Fitting a nanobody to a DUF4406 domain-containing protein

How can a binder cover a greasy surface while also satisfying the charges beside it? This site on a DUF4406 domain-containing protein is largely helical, and it mixes leucine, phenylalanine and methionine with arginine, lysine and glutamate. Hiding nonpolar groups from water is generally favorable, whereas burying a charge without a partner is costly.

The target sequence is: MKLVYVAHPYGGDEKNAQAVKQIIEDLTEGSHPLLANHTIIAMHTPDGIPSIELLQAVYVSPIHQQGFMYEGTPYLAGLQKCLELLRRCDVLLLCGDWQNSKGCLAEFGFAMARKMPIVFENINNYYELI

The starting nanobody is: QVQLQESGGGLVQTGGSLRLSCKASGRPISDYVMAWSRQAPGKQREFVASIRGSDGITYYSGSVKGRFTVSRDNAKETVYLQMNDLKPEDSAVYYCAAFLLRETDDYASVEDYWGRGTQVTVSS

Predicted starting complex, target first:
């Protein structure tokens, strides 16, 4: 069973926590568009990831795990805890407007350096030139 | 510690091309995930492209798909962004960034380093 880390912009905004909740519910119920294909395109995984593995995954949401402490946590301390969760996961799932989030970019940089499997919730974000 | 210096920005007509350079000093670029971001007036920075310094694997934002190419020269400690078929919406300050993973059994962190930026202006 895969552990999938859900990276999404937060900024202390409850709308972002709700968006992540909806994404995880849709993936778990099998209704998310990402599961439309048999195989999910992923970085660092040349054959992709079978969509059944995301359907059956355990989702790790740092927003729901630690987001309620956001206002009282310095950025670097919060990021260190998020990276501790991420490095214990099997897959990074990048969601929402992650390209404009400092936290999501740090998580992306970590996964790139470590060659972790990376899945983009919006497949239009993905373009790799080997 | 790495210091990043961008160059190659300027004014170009729609449909034109520019090549940006990012010179790194301090540590080898092979130690980093290198990236280009951009910021237009009144907007937040956004990711453009990245290249992993260790093996050269690249990734691009969908907005630049097929038009921009990131590359590197490890001997010169330089990363490039070739920008083709430029559009007015590509006008921005372009920033070079470097991400360094530091990891032990008990600790993980990411350090990010940014250059000062180079202006790209695409005229109609």
């Amino acid at each position: 069973m895969k552990l999938v880390y859900v990276a999404h912009p937060y900024g202390g905004d409850e709308k972002n926590a709700q968006a992540v909740k909806q994404i995880i519910e849709d993936l778990t119920e099998g209704s998310h568009p990402l599961l439309a294909n048999h195989t999910i395109i992923a970085m660092h995984t040349p054959d992709g990831i079978p969509s059944i593995e995301l359907l059956q995954a355990v989702y790790v949401s740092p927003i729901h795990q630690q987001g309620f402490m956001y206002e009282g946590t310095p950025y670097l301390a919060g990021l260190q805890k998020c990276l501790e969760l991420l490095r214990r996961c099997d897959v990074l799932l990048l969601c929402g407007d992650w390209q404009n989030s400092k936290g999501c970019l740090a998580e992306f940089g970590f996964a790139m350096a470590r060659k972790m499997p990376i899945v983009f919730e919006n497949i239009n974000n993905y373009y790799e030139l080997i | 510690q790495v210091q990043l210096q961008e160059s190659g920005g300027g004014l170009v007509q729609t449909g034109g091309s520019l090549r940006l350079s990012c010179k790194a000093s301090g540590r080898p670029i092979s130690d980093y995930v290198m990236a280009w971001s951009r910021q237009a007036p009144g907007k937040q920075r956004e990711f453009v492209a990245s290249i992993r310094g260790s093996d050269g694997i690249t990734y691009y934002s969908g907005s630049v798909k097929g038009r921009f190419t990131v590359s590197r020269d490890n001997a010169k400690e330089t990363v490039y962004l070739q920008m083709n078929d430029l559009k007015p919406e590509d006008s921005a300050v372009y920033y070079c960034a470097a991400f360094l993973l530091r990891e032990t059994d008990d600790y993980a962190s990411v350090e990010d380093y940014w250059g000062r930026g180079t202006q790209v202006t695409v005229s109609s």

All structures and effects on binding here are calculated, and none is measured. Residues are numbered sequentially along each chain, without an antibody numbering scheme. Each round makes swaps in the parent sequence, the best nanobody so far.

Round 1. What follows from swapping G to Y at position 53 in CDR2, with E to P at 103 and D to E at 112 in CDR3? Binder G53 has no steady partner, E103 forms salt bridges with target R87 and R114, and binder D112 grazes target K102.

Result: The variant comes out far behind in the prediction, with no reliable bound arrangement. Proline cannot make those salt bridges, a plausible cause, though the other swaps may contribute.

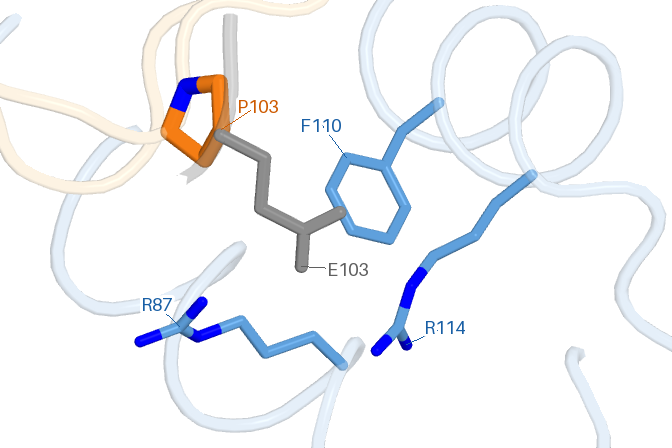
E to P at binder position 103, overlaid on the parent's pose, with the old side chain gray, the new one orange and target R87, F110 and R114 blue. Only one of the repeated predictions is pictured each time, with dashes for its possible hydrogen bonds; the text counts only contacts that most of the models share.

Round 2. How does the binder take R to G at position 52, Y to P at 59 and F to Y at 99? In CDR2, R52 hydrogen-bonds to target H44 and the M112 backbone, while binder Y59 lies against target residues including M43, W98 and F108. In CDR3, F99 brushes target L105.

Result: It is predicted to bind much more weakly, and its placement is uncertain. Losing two large contacting side chains, or constraining the backbone with proline, could be responsible.

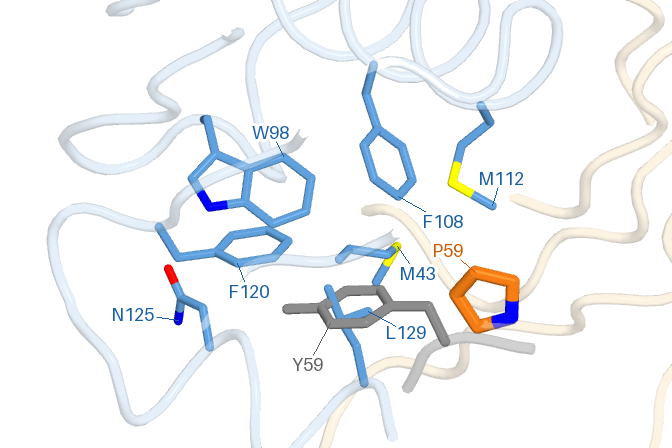
Y to P at binder position 59, near target M43, W98, F108 and F120.

Round 3. What about T to A at position 58, E to Q at 103 and S to L at 109? Besides the salt bridges of binder E103, only light contacts are involved: CDR2's T58 with target E128 and L129, and CDR3's S109 with target L83.

Result: This design falls far behind in the prediction and cannot be placed with confidence. Glutamine keeps glutamate's shape without its charge, which hints that charge matters here, but the swap is not isolated.

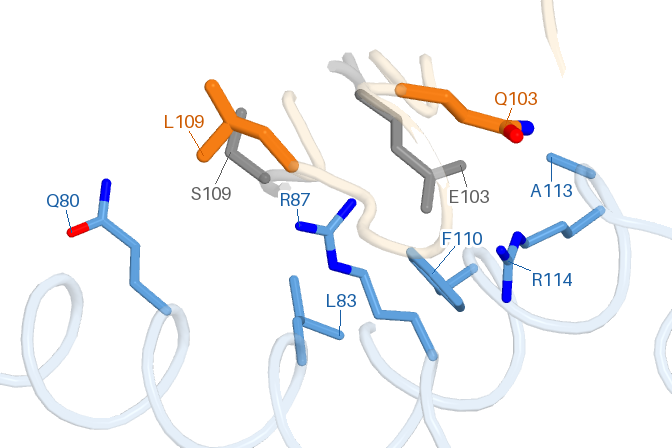
E to Q at binder position 103 and S to L at 109, overlaid on the parent's pose near target L83, R87 and R114.

Round 4. In CDR3, V110 rests on the target's helical residues L83 and F110. What does V to L at position 110 do?

Result: Predicted binding is much weaker, with no dependable model of the complex. Both side chains are nonpolar, so leucine's extra length or different branching probably fits poorly.

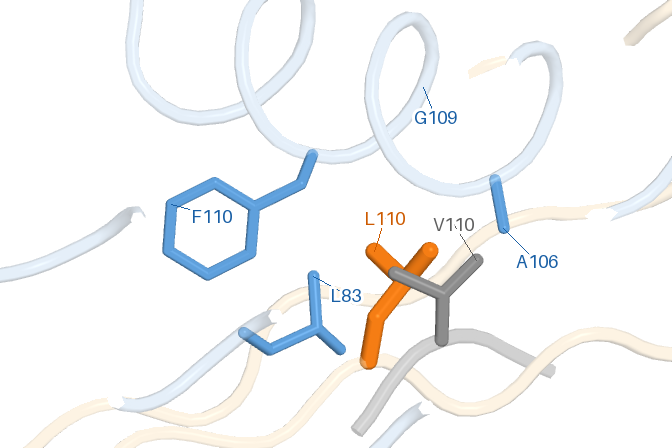
V to L at binder position 110, beside target L83, A106, G109 and F110.

Round 5. How does CDR3 respond to E to P at position 103, Y to F at 107 and V to T at 110? Binder E103 pairs with the target arginines, binder Y107 skims target Q80 and R87, and binder V110 meets target L83 and F110.

Result: The prediction puts it far behind, without a trustworthy pose, so the starting design remains the parent sequence. Lost salt bridges and a hydroxyl in nonpolar surroundings are both possible causes.

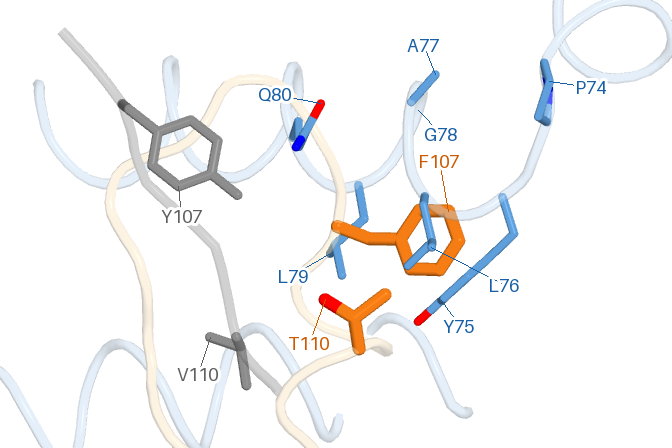
V to T at binder position 110 and Y to F at 107, overlaid on the parent's pose near target Y75, L76, L79 and Q80.

Round 6. In CDR3, A108 sits against target R87 and F110. What comes of A to V at position 108?

Result: The variant comes out ahead in the prediction and becomes the parent sequence. Valine keeps both contacts and also reaches target L83, suggesting that its added methyl groups fill spare room against the helices.

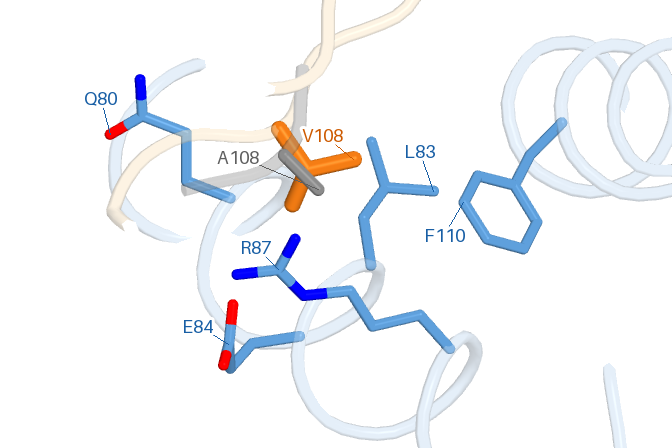
A to V at binder position 108, among target L83, E84, R87 and F110.

Round 7. What happens with D to A at position 55, Y to L at 59 and F to L at 99? In CDR2, D55 forms a salt bridge with target K115. Binder Y59 now touches target M43, Y126 and E128, and binder F99 lies on target L105 and G109.

Result: Much weaker binding is predicted, and no convincing complex emerges. A charge pair and two aromatic rings disappear together, so their effects cannot be separated.

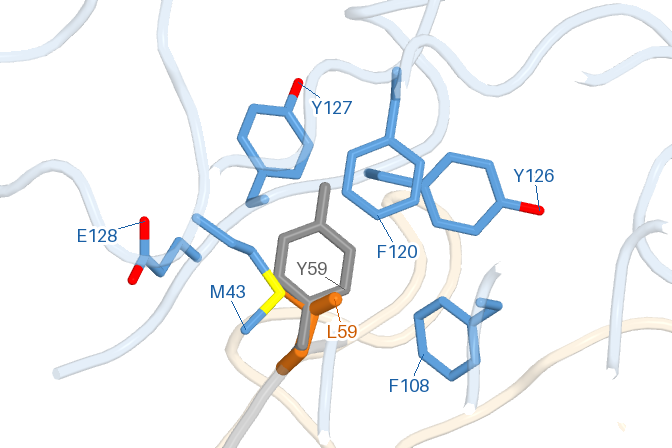
Y to L at binder position 59, overlaid on the parent's pose near target M43, F108, Y126 and E128.

Round 8. Where do S to T at position 50, T to L at 58 and Y to T at 107 leave the design? In CDR2, S50 touches target F108, and binder T58 hydrogen-bonds to the backbone of target L129. Binder Y107 leans on target Q80.

Result: It is about level in the prediction, and the parent sequence stays. All three new side chains make only glancing contact, while framework F47 gains target L105, so gains and losses may cancel.

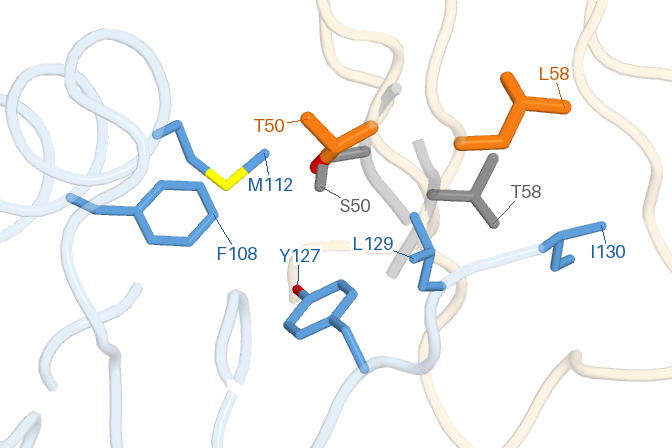
S to T at binder position 50 and T to L at 58, near target F108, M112, L129 and I130.

Round 9. How do Y to T at position 59, L to F at 101 and Y to T at 107 fare together? Binder Y59 touches target M43, Y126 and E128, CDR3's L101 touches target F110 and A113, and binder Y107 touches target Q80.

Result: The design is predicted to bind more tightly, and all three swaps carry forward. Binder T59 meets target F108 and Y127, binder F101 adds target L83 and G109, and binder T107 hydrogen-bonds to target Q80. Binder F99 and V110 lose some packing. The broad ring may cover the helices better, though this round cannot divide the credit.

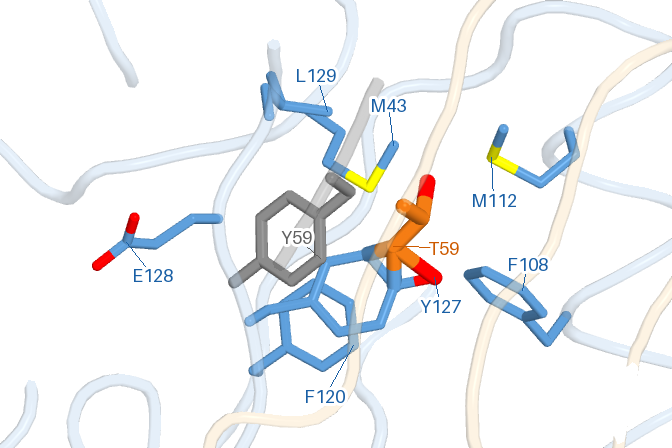
Y to T at binder position 59, near target M43, F108 and Y127.

Round 10. Binder T59 rests on target F108 and Y127. What does restoring the ring, T to Y at position 59, do alone?

Result: It comes out far behind in the prediction. Tyrosine contacts target M43, F108, M112 and L129, but binder F47 loses target W98 and F108, and binder F101 loses target A113. In this parent, the larger residue seems to gain local contact by disturbing the fit elsewhere.

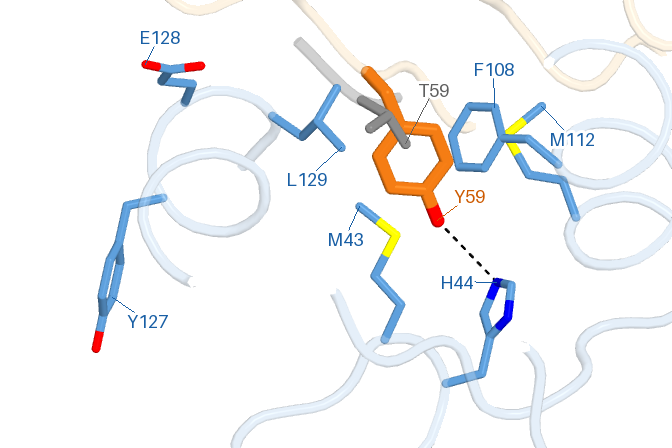
T to Y at binder position 59, near target M43, F108, M112 and L129.

Round 11. What is the effect of I to A at position 57, T to L at 58 and D to E at 105? In CDR2, I57 grazes target M112, and binder T58 skims the target strand from E128 to I130. In CDR3, D105 makes a backbone hydrogen bond to target R87.

Result: The variant moves ahead in the prediction and is the new parent sequence. Binder A57 and L58 make only slight contact, and E105 keeps the backbone bond. Elsewhere, binder D112 gains a hydrogen bond to target Y75. Contacts at the swapped positions do not explain the gain.

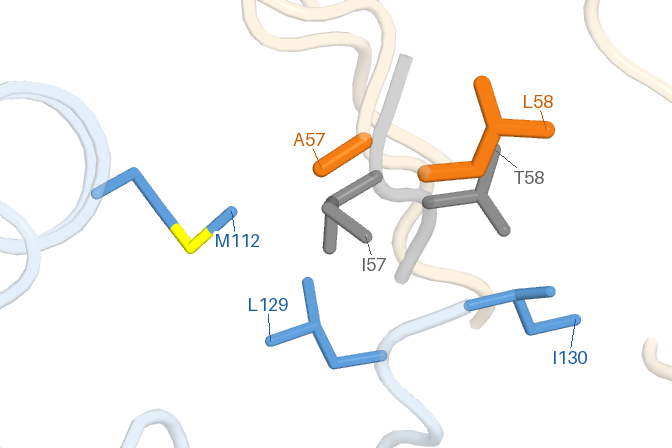
T to L at binder position 58 and I to A at 57, near target M112, L129 and I130.

Round 12. What follows from T to Y at position 59, F to L at 101 and E to P at 103? Binder T59 now meets target M43 and F108, binder F101 covers target L83, G109, F110 and A113, and binder E103 bridges target R87 and R114.

Result: Binding is predicted to be far weaker, with no reliable placement. Tyrosine was already costly in round 10, and losing the ring at 101 and the charge at 103 may add to that.

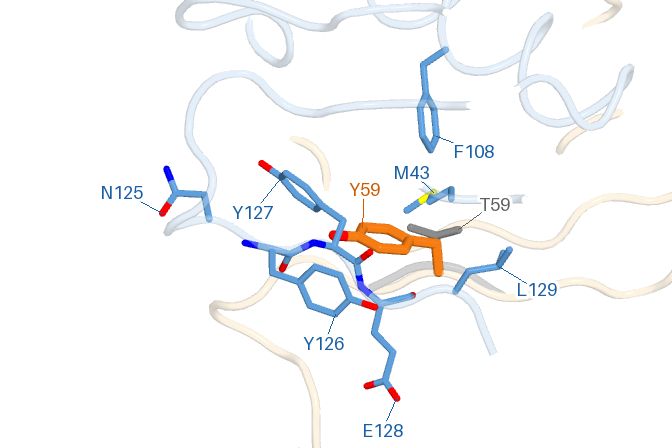
T to Y at binder position 59, overlaid on the parent's pose near target M43, F108 and Y127.

Round 13. In CDR3, D106 only brushes target E84 and R87. What does D to Q at position 106 change?

Result: The design comes out behind in the prediction. Glutamine brushes the same residues, but binder D112 loses its bond to target Y75. Aspartate may help shape the loop or offer useful charge near target R87, though the local contacts do not settle this.

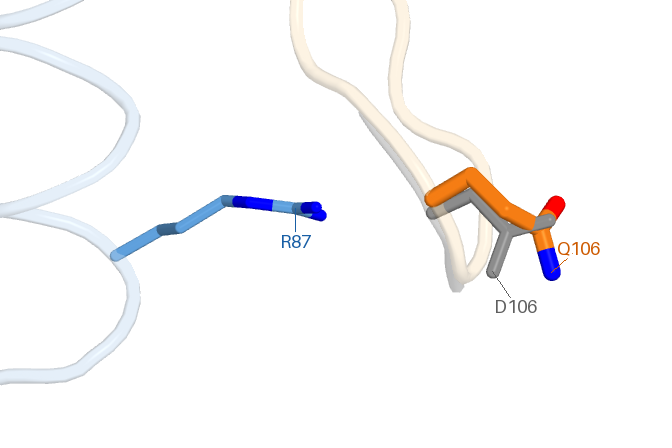
D to Q at binder position 106, beside target R87.

Round 14. Binder F101 spreads over target L83, G109, F110 and A113. How does F to L at position 101 fare by itself?

Result: The variant is predicted to bind more weakly. Leucine holds target F110 and A113 but gives up L83 and G109, although binder V110 recovers some packing. A flat ring probably suits the shallow surface left by the target's glycine and alanine.

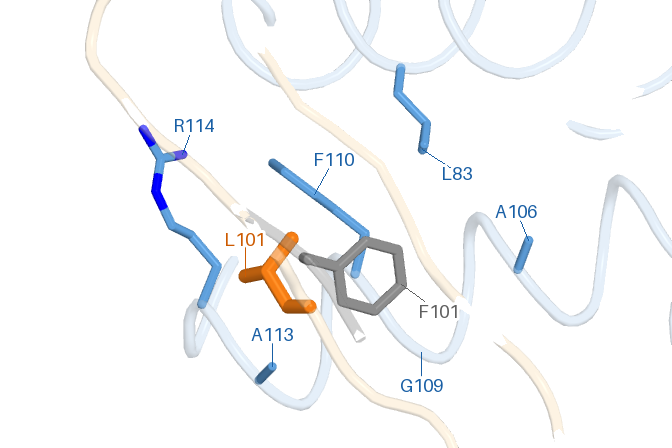
F to L at binder position 101, against target L83, G109, F110 and A113.

Round 15. Binder D55 forms a salt bridge with K115 in a target loop. What comes of D to Y at position 55?

Result: The prediction places it far behind. Tyrosine finds no steady partner, and V33 in CDR1 loses target G109, M112 and A113. The charge pair may therefore also hold the neighboring nonpolar surfaces together.

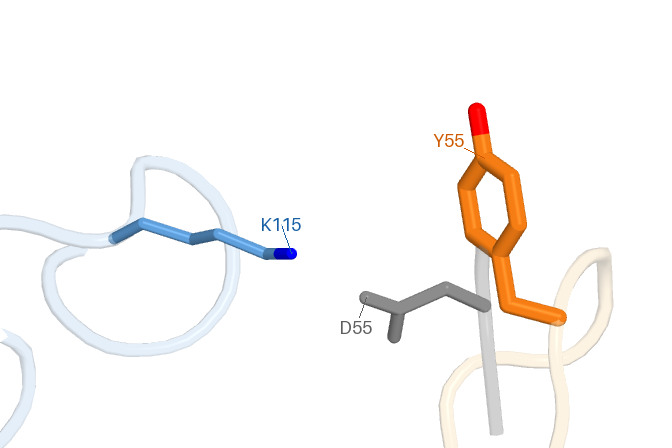
D to Y at binder position 55, beside target K115.

Round 16. In CDR3, T104 makes a backbone hydrogen bond to target R87. What does T to N at position 104 do?

Result: Predicted binding is essentially unchanged, and the parent sequence is kept. Asparagine preserves the bond, presumably because a backbone interaction depends little on which of these side chains is attached.

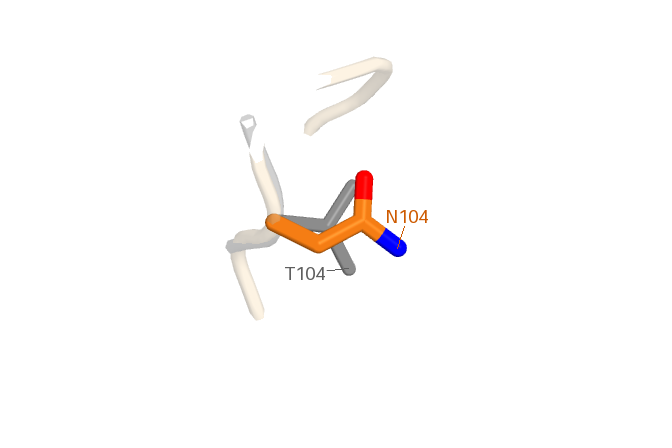
T to N at binder position 104, with no target residue close enough to be drawn.

The best design overall is the one from round 11, which comes out far ahead of the start in the prediction and has a confidently modelled interface. It carries A57, L58, T59, F101, E105, T107 and V108.

Its sequence is: QVQLQESGGGLVQTGGSLRLSCKASGRPISDYVMAWSRQAPGKQREFVASIRGSDGALTYSGSVKGRFTVSRDNAKETVYLQMNDLKPEDSAVYYCAAFLFRETEDTVSVEDYWGRGTQVTVSS

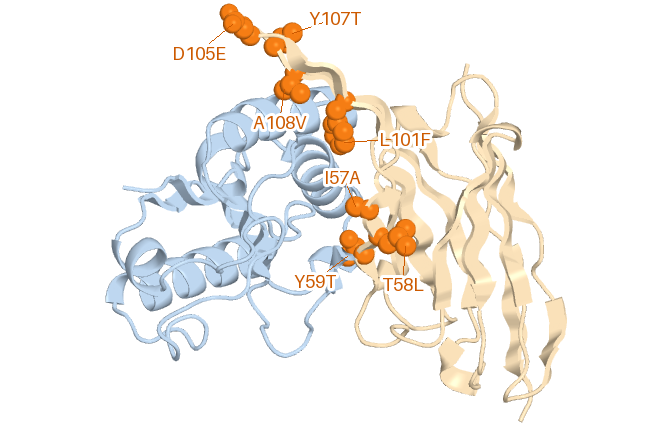
The whole final complex, with the target pale blue, the binder pale orange and side chains that differ from the start as orange spheres.

What does this target want from a binder? The predictions favor carefully sized nonpolar side chains in CDR3 against the helical patch around target L83 and F110: phenylalanine over leucine at binder position 101, valine over alanine at 108, and valine over leucine at 110. Binder V33, F47 and F99 extend the packing. At binder position 59, near target F108, compact threonine is favored over tyrosine.

Around this core, the predictions favor acidic partners for the target's basic residues. Binder D55 pairs with target K115, and binder E103 with target R87 and R114, although position 103 is only ever changed alongside others. Binder R52 and the backbone at 104 and 105 add hydrogen bonds, with either threonine or asparagine acceptable at 104. The predictions argue against giving up those salt bridges, replacing aspartate with glutamine at 106, or adding bulk at 59 and 110.